# Designing a minibinder against an archaeal ACT domain-containing protein

The target is an ACT domain-containing protein from Candidatus Altarchaeales, and the sequence used here may be a single domain of it. Its binding site is a largely hydrophobic surface formed by β-strands and adjoining loops.

Target sequence: MKIFLKDTPGSLIRVIEPISANNANILSIVHSHKFKENDEIPVEIVFGIDDIKSVENVQNALLKEGLKISEINIEGKKYYKKRTKTIIMVGHVIDKDIRGTIDRINEGGLVYDLNVIMKSPDSVSACMLKIEYDEVQEGQINETLNEICKEKDFLLISGLN

Starting binder, 75 residues: PSIEEYIELYSEELEMHFRAMREFGSYEMFELVVPSGTWRLQLTDDAESLVVWFRENGETGEEDYRQGLFRPPLN

Folding the sequences together gives this model.
Amino acid sequence: MKIFLKDTPGSLIRVIEPISANNANILSIVHSHKFKENDEIPVEIVFGIDDIKSVENVQNALLKEGLKISEINIEGKKYYKKRTKTIIMVGHVIDKDIRGTIDRINEGGLVYDLNVIMKSPDSVSACMLKIEYDEVQEGQINETLNEICKEKDFLLISGLN
Amino acid sequence: PSIEEYIELYSEELEMHFRAMREFGSYEMFELVVPSGTWRLQLTDDAESLVVWFRENGETGEEDYRQGLFRPPLN
């Protein structure tokens, strides 16, 4: 985790207390005095934590203290704001390998809800998907959806929120 | 072209999406991209029609969306 602190007495304690209060073990703290900017010093904190929900609790606790968090890495992965999107596809969505469609979407996000309407095996069907993804992957998700719909001849509408 | 002319031009696509949105019961606003521009679609509260907005290609502002109503054909 990387944050920027003011170079004042007690600033570091304001970071350590919320982390410890959320059952996180602080493993190291790197205080980079050489890179001071606008009276703020970058601080890198490595801590051990039991699950991903506890990371959110630490993050929320630090935000409540008014601290700026520039980056959080867990096992070499960066965490970004999550977004959700509702998608409706119309066409032969079942006949043209619905599992393969879901697997391709899941390469960049998570399909967490699927609803299908099929009136007959040989007729046009519809499916509604709900997808969770990192904000930075929205472009890739949209590109994947457009590619699938072009390849499989589906009509696509995408939720705006 | 007027919004009504675009509604007629894309009536088949609008009807298919209207029926899907109604059957799923989704009152979210959706975006439909077509060769002439971009639609925004939303079911009316009674689920009998779509409120639609259309913005032509090359237009980029929210104020460039023109509002209309799509009523599915009667049987």

Everything said here about structures and binding outcomes comes from computational prediction, not measurement.

In the starting model, the binder's first helix presents M16, H17, M21, E23 and F24 to the target. A loop carrying E28 and M29 leads into the first strand, F30 to L32, which runs beside target I157 to L160. The second strand contributes R40.

Each mutant is built from, and compared with, the best design so far, called the reference. Residues belong to the binder unless marked as the target's.

## M29V and L32Y

Q: What's the predicted binding verdict on M29V with L32Y?

A: Favorable: stronger binding. Loop residue 29 keeps its backbone hydrogen bond and packing with target L160, and Y32 rests against target I157 as leucine did. Valine may suit the extended backbone leading into the strand, but the unchanged contacts neither explain the gain nor assign it to one mutation. Both carry forward.

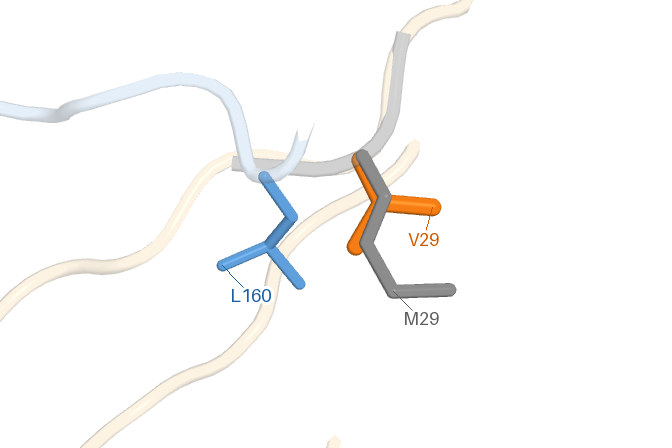
M29V beside target L160, with the old side chain gray, the new one orange and the target blue. In every panel, a dashed line is a polar contact in that particular model; the discussion ignores those that don't recur across predictions.

## E23K and E31L

Q: Relative to the reference, is the E23K/E31L mutant modelled as a tighter or a looser binder?

A: Far looser, with no reliable bound arrangement. E23 on the helix touches target I117 and forms a salt bridge with target K119, which a lysine would probably repel. E31 hydrogen-bonds to target S158 through its backbone, something leucine could in principle also do.

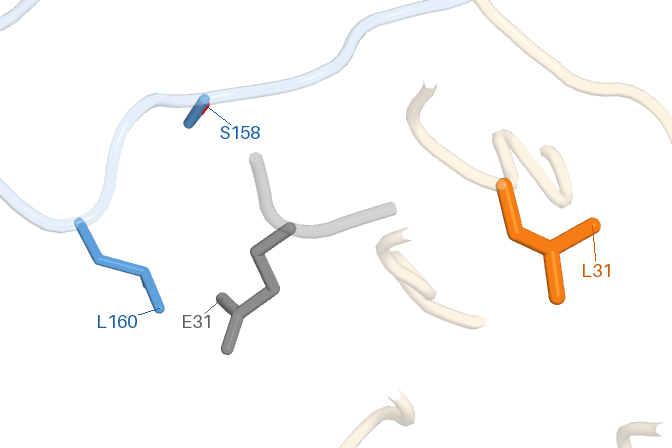
E31L overlaid on the reference pose, with target S158 and L160.

## M21Y and Y32I

Q: Would the M21Y/Y32I mutant be expected to bind less well than the reference?

A: Yes, much less well. M21 on the helix and Y32 on the strand both meet target I157. Adding a rigid ring on one side and removing one on the other may spoil that shared fit, although the mutant's placement is too uncertain to tell.

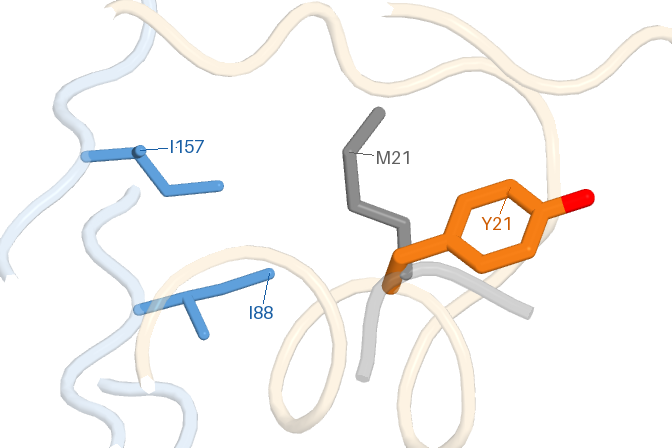
M21Y overlaid on the reference pose, with target I88 and I157.

## E13M and V29W

Q: Where does the E13M/V29W mutant stand relative to the reference in predicted binding?

A: Far behind, without a dependable model of the complex. In the reference, helix residue E13 lies against target L155, and V29 against target L160. Methionine removes a charge, while tryptophan adds considerable bulk where the two backbones pair. Either could be responsible.

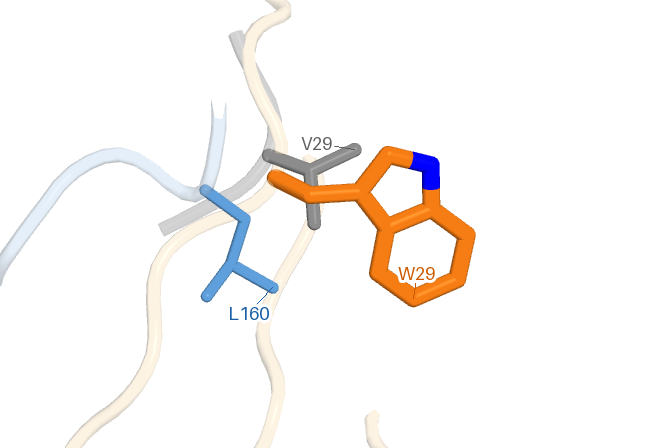
V29W beside target L160.

## V29A and E31M

Q: What's the computed verdict on V29A with E31M?

A: Unfavorable: much weaker binding. V29 and E31 form backbone hydrogen bonds with target L160 and S158, respectively, and both touch that leucine. Alanine offers less surface and favors strands less than valine does. The mutant cannot be placed reliably, which suggests that side chains matter even where backbones make the bonds.

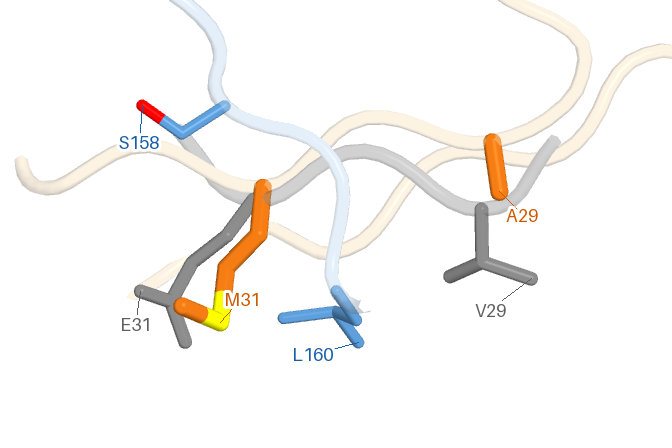
E31M and V29A overlaid on the reference pose, with target S158 and L160.

## E13A and F30V

Q: Is the E13A/F30V mutant predicted to bind more tightly or more loosely?

A: Far more loosely, with no convincing fit. F30 reaches from the first strand across target T86, I88, I157, S158 and G159, a span that valine probably cannot cover. Alanine also shortens the side chain that meets target L155, so the loss may be shared.

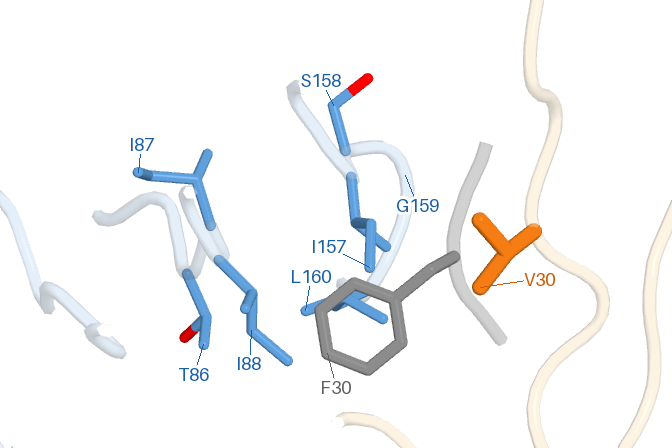
F30V among target T86 to I88 and I157 to L160.

## F24L and E28Y

Q: Should we expect the F24L/E28Y mutant to bind less well than the reference?

A: Yes, far less well. F24 on the helix covers target I88, N115 to I117 and A126 to M128, while E28 in the loop hydrogen-bonds to target T86. Leucine may underfill the patch and tyrosine may lose the bond, but the new contacts cannot be trusted.

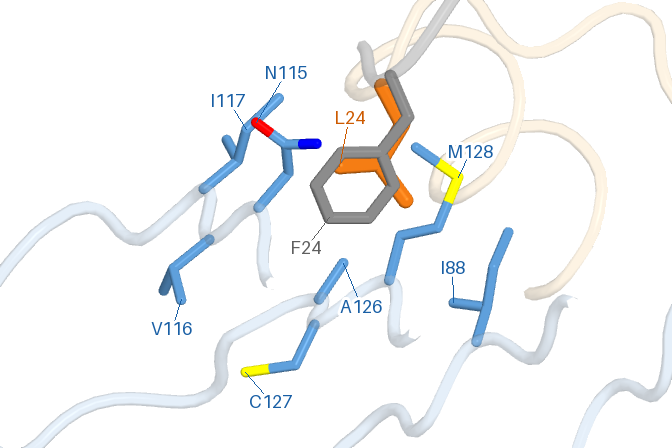
F24L among target I88, N115 to I117 and A126 to M128.

## A20N and F30I

Q: Where does the prediction place A20N/F30I relative to the reference?

A: Far behind, with its position on the target unresolved. A20 on the helix just grazes target I88, V90 and A126, a nonpolar setting that could leave asparagine's amide without partners. Isoleucine keeps position 30 hydrophobic but lacks phenylalanine's reach and flat face.

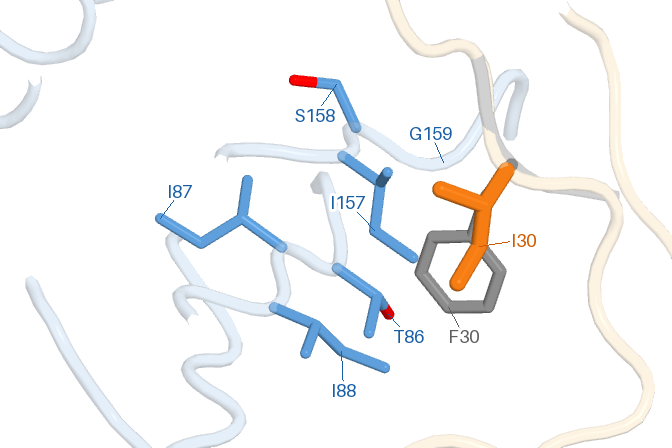
F30I overlaid on the reference pose, with target T86 to I88 and I157 to G159.

## E13D and E23I

Q: What's the modelled binding verdict on E13D with E23I?

A: Unfavorable: far weaker binding, and no well-defined complex. Isoleucine might suit target I117, but it cannot replace the salt bridge from E23 to target K119. Aspartate preserves the charge at position 13 while offering less reach toward target L155.

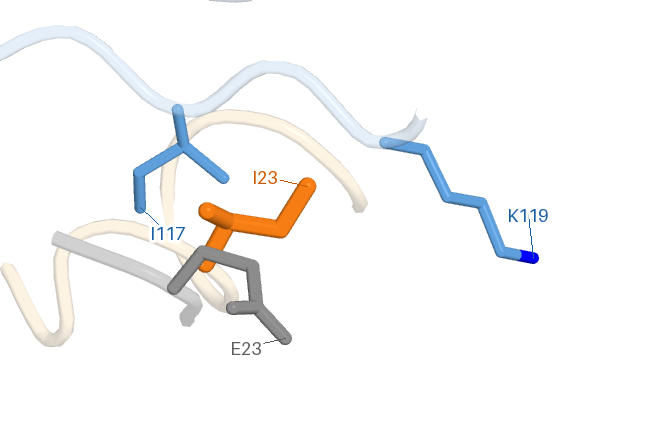
E23I beside target I117 and K119.

## E28T and E31V

Q: Is E28T/E31V computed to be a tighter or a looser binder than the reference?

A: Much looser, and its bound arrangement is uncertain. Threonine may be too short to reproduce the hydrogen bond from E28 to target T86. Valine generally favors strands, but it replaces the longer E31 beside target L160. The pair also removes two negative charges.

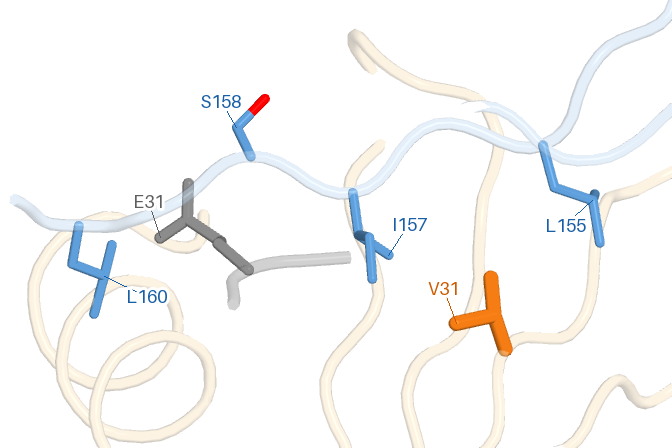
E31V overlaid on the reference pose, with target L155, I157, S158 and L160.

## E23K and F24L

Q: Would the E23K/F24L mutant bind less well, according to the prediction?

A: Yes, by a wide margin, with no reliable placement. These helix neighbors reverse the charge facing target K119 and remove the ring lying over target I88 and M128. Each has now fared badly with two different partners, which casts suspicion on both without isolating either.

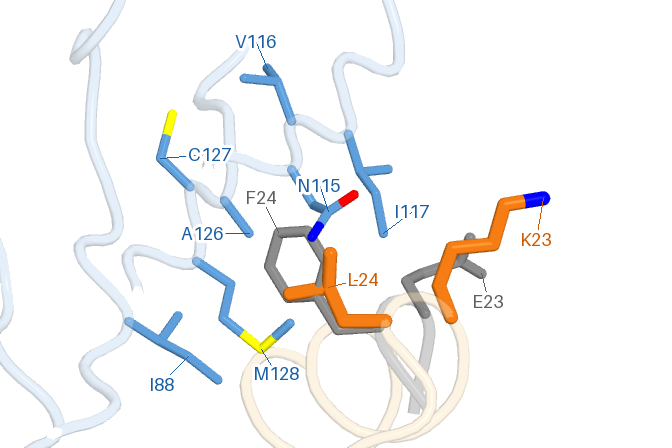
F24L and E23K, with target I88, N115 to I117 and A126 to M128.

## M21V and V29W

Q: Where does M21V/V29W stand against the reference in modelled binding?

A: Far behind. W29 retains the backbone hydrogen bond and packing with target L160. V21, however, only brushes target I88 and I157, whereas methionine sat against the latter, and E23 stops packing against target K119. Poorer seating of the helix is a plausible cause, though tryptophan may contribute.

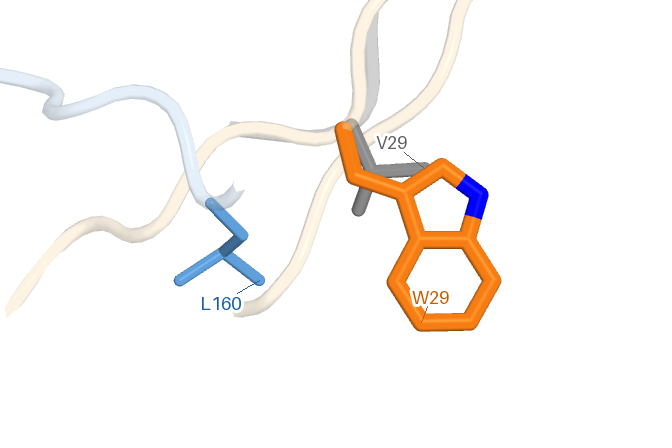
V29W next to target L160.

## F24Y and R40Y

Q: What's the expected binding verdict on F24Y with R40Y?

A: Unfavorable: much weaker binding, with no trustworthy new contacts. Tyrosine keeps the ring at position 24 but adds a hydroxyl, which may be hard to bury near target I88 and A126. R40Y also replaces a flexible, charged side chain against target L160, so the hydroxyl alone cannot be blamed.

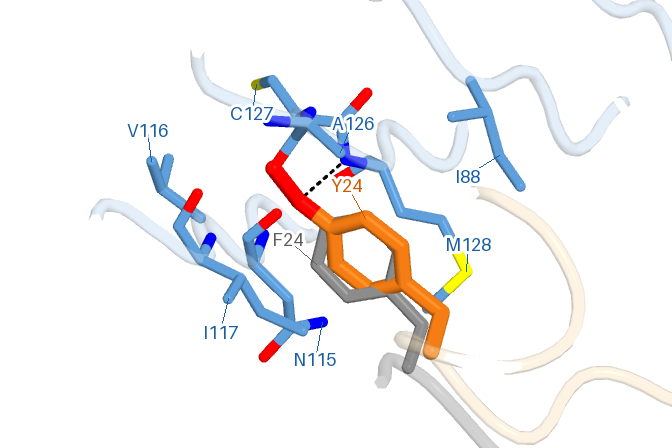
F24Y among target I88, N115 to I117 and A126 to M128.

## S26T and R40H

Q: Is the S26T/R40H mutant predicted to be a tighter or a looser binder?

A: Tighter. S26 in the loop lightly touches target M128, and threonine, with its extra methyl group, also grazes target I88. H40 meets target L160 as arginine did. A little more nonpolar coverage or a more compact residue at position 40 could account for the gain. Both mutations join the reference.

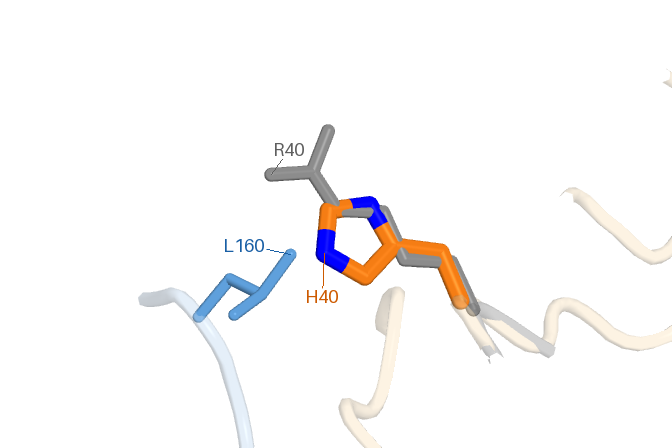
R40H beside target L160.

## M21Y and F30R

Q: Would M21Y/F30R be expected to bind less well than this reference?

A: Yes, far less well, and no clear binding mode emerges. Arginine brings a charge to the place where F30 covers target I88 and I157, and burying it would probably be costly. Tyrosine meanwhile replaces the adaptable M21 beside that same target I157.

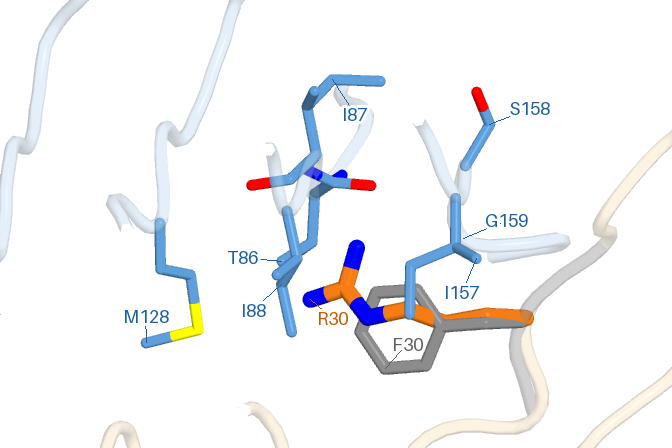
F30R overlaid on the reference pose, with target T86 to I88, M128 and I157 to G159.

## F18Y and E23D

Q: Where does the F18Y/E23D mutant stand in computed binding?

A: About level with the reference. Helix position 18 makes no lasting target contact with either ring. E23 in the current reference packs against target I117, whereas D23 forms a salt bridge with target K119, so one interaction may offset the other. Neither mutation is kept.

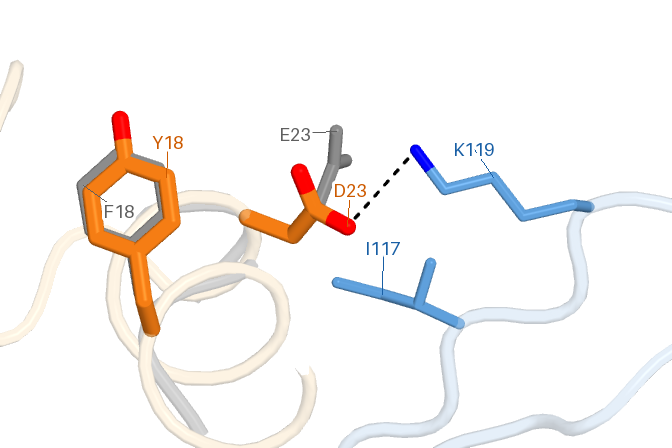
E23D and F18Y, with target I117 and K119.

## F24H and E28K

Q: What's the predicted verdict on F24H with E28K?

A: Unfavorable: far weaker binding, with the complex poorly defined. Histidine is smaller and more polar than phenylalanine, and probably a poorer match for target I88, I117 and M128. Lysine reverses the charge at position 28, and its side chain cannot accept a hydrogen bond from target T86.

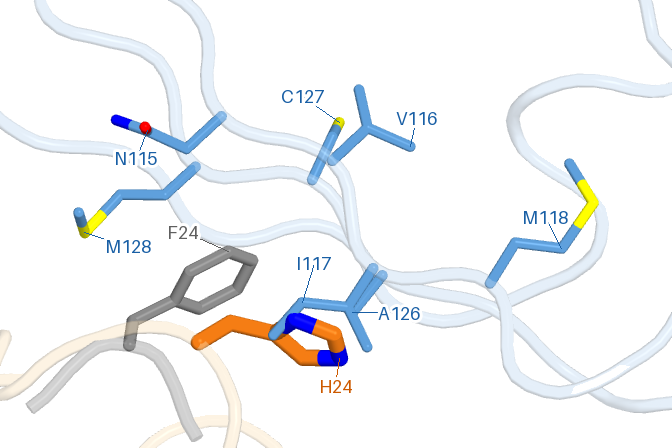
F24H overlaid on the reference pose, with target N115 to M118 and A126 to M128.

## M16D and H17L

Q: Relative to the reference, is M16D/H17L modelled as a tighter or a looser binder?

A: Tighter. On the helix, L17 keeps histidine's contacts with target L155 and I157, and its nonpolar side chain plausibly suits them better. D16 only skims target V90, V124 and L155, where methionine packed against the last, so its contacts suggest no obvious benefit. Their effects cannot be separated, and both carry forward.

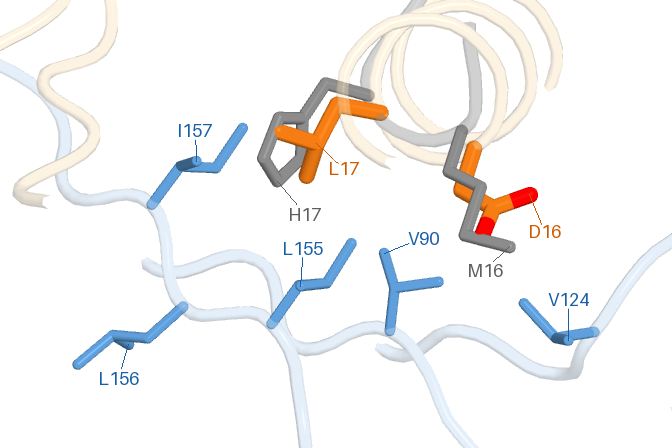
H17L and M16D, with target V90, V124 and L155 to I157.

## F24K and V29I

Q: Would the F24K/V29I mutant be predicted to bind less well than the reference?

A: Yes, much less well, with no credible bound structure. Lysine trades the ring over target I88, I117 and M128 for a flexible, charged chain. That seems more disruptive than adding one carbon at position 29 beside target L160, though neither is tested alone.

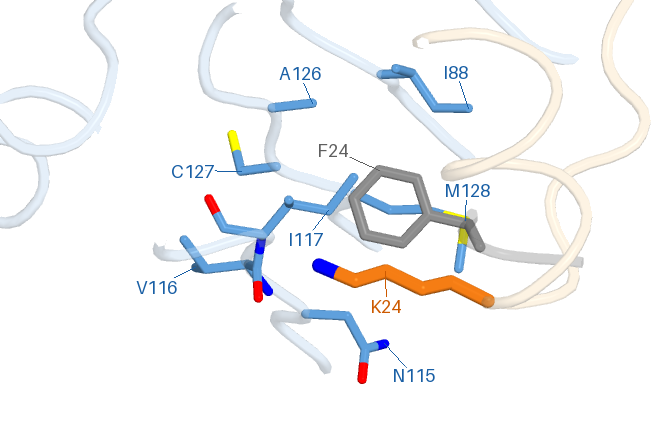
F24K overlaid on the reference pose, with target I88, N115 to I117 and A126 to M128.

## The resulting design

The best design combines M16D, H17L, S26T, M29V, L32Y and R40H. It is predicted to bind far better than the starting binder, and its interface is modelled with confidence.

Final sequence: PSIEEYIELYSEELEDLFRAMREFGTYEVFEYVVPSGTWHLQLTDDAESLVVWFRENGETGEEDYRQGLFRPPLN

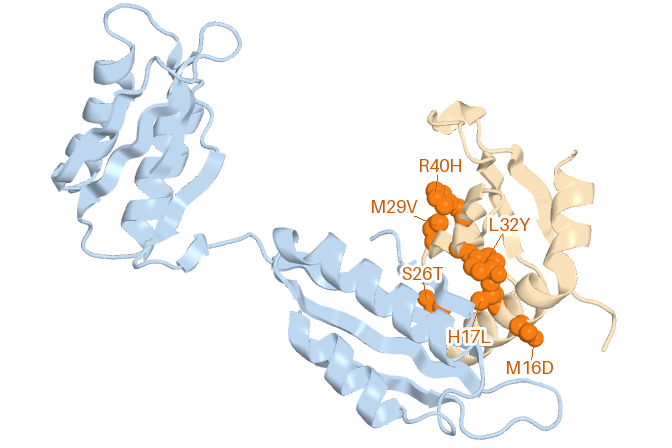
The whole final complex, with the target pale blue, the binder pale orange and side chains that differ from the start as orange spheres.

## What this target wants from a binder

The predictions favor a binder that covers the target's hydrophobic strands and pairs with its backbone. Because the mutations all come in pairs, preferences at single positions are inferences.

F24 and F30 make the broadest contacts, and both touch target I88. Phenylalanine is favored at each, since every mutant replacing either fares far worse. Around target L155 and I157, the favored set is nonpolar L17, flexible M21 and aromatic Y32, with the long E13 alongside.

Positions 29 and 31 supply backbone hydrogen bonds to target L160 and S158, and do best here as valine and glutamate. At the edges, the predictions favor E28 as a hydrogen-bond partner for target T86, an acidic residue at position 23 near target K119, and T26 together with H40. D16 is accommodated in company with L17.

The models argue against shrinking either central phenylalanine, putting polar or charged groups in their place, or removing the negative charge at position 23, 28 or 31. They also suggest caution with a larger, polar residue at position 20 and with either a short side chain or a rigid ring at position 21.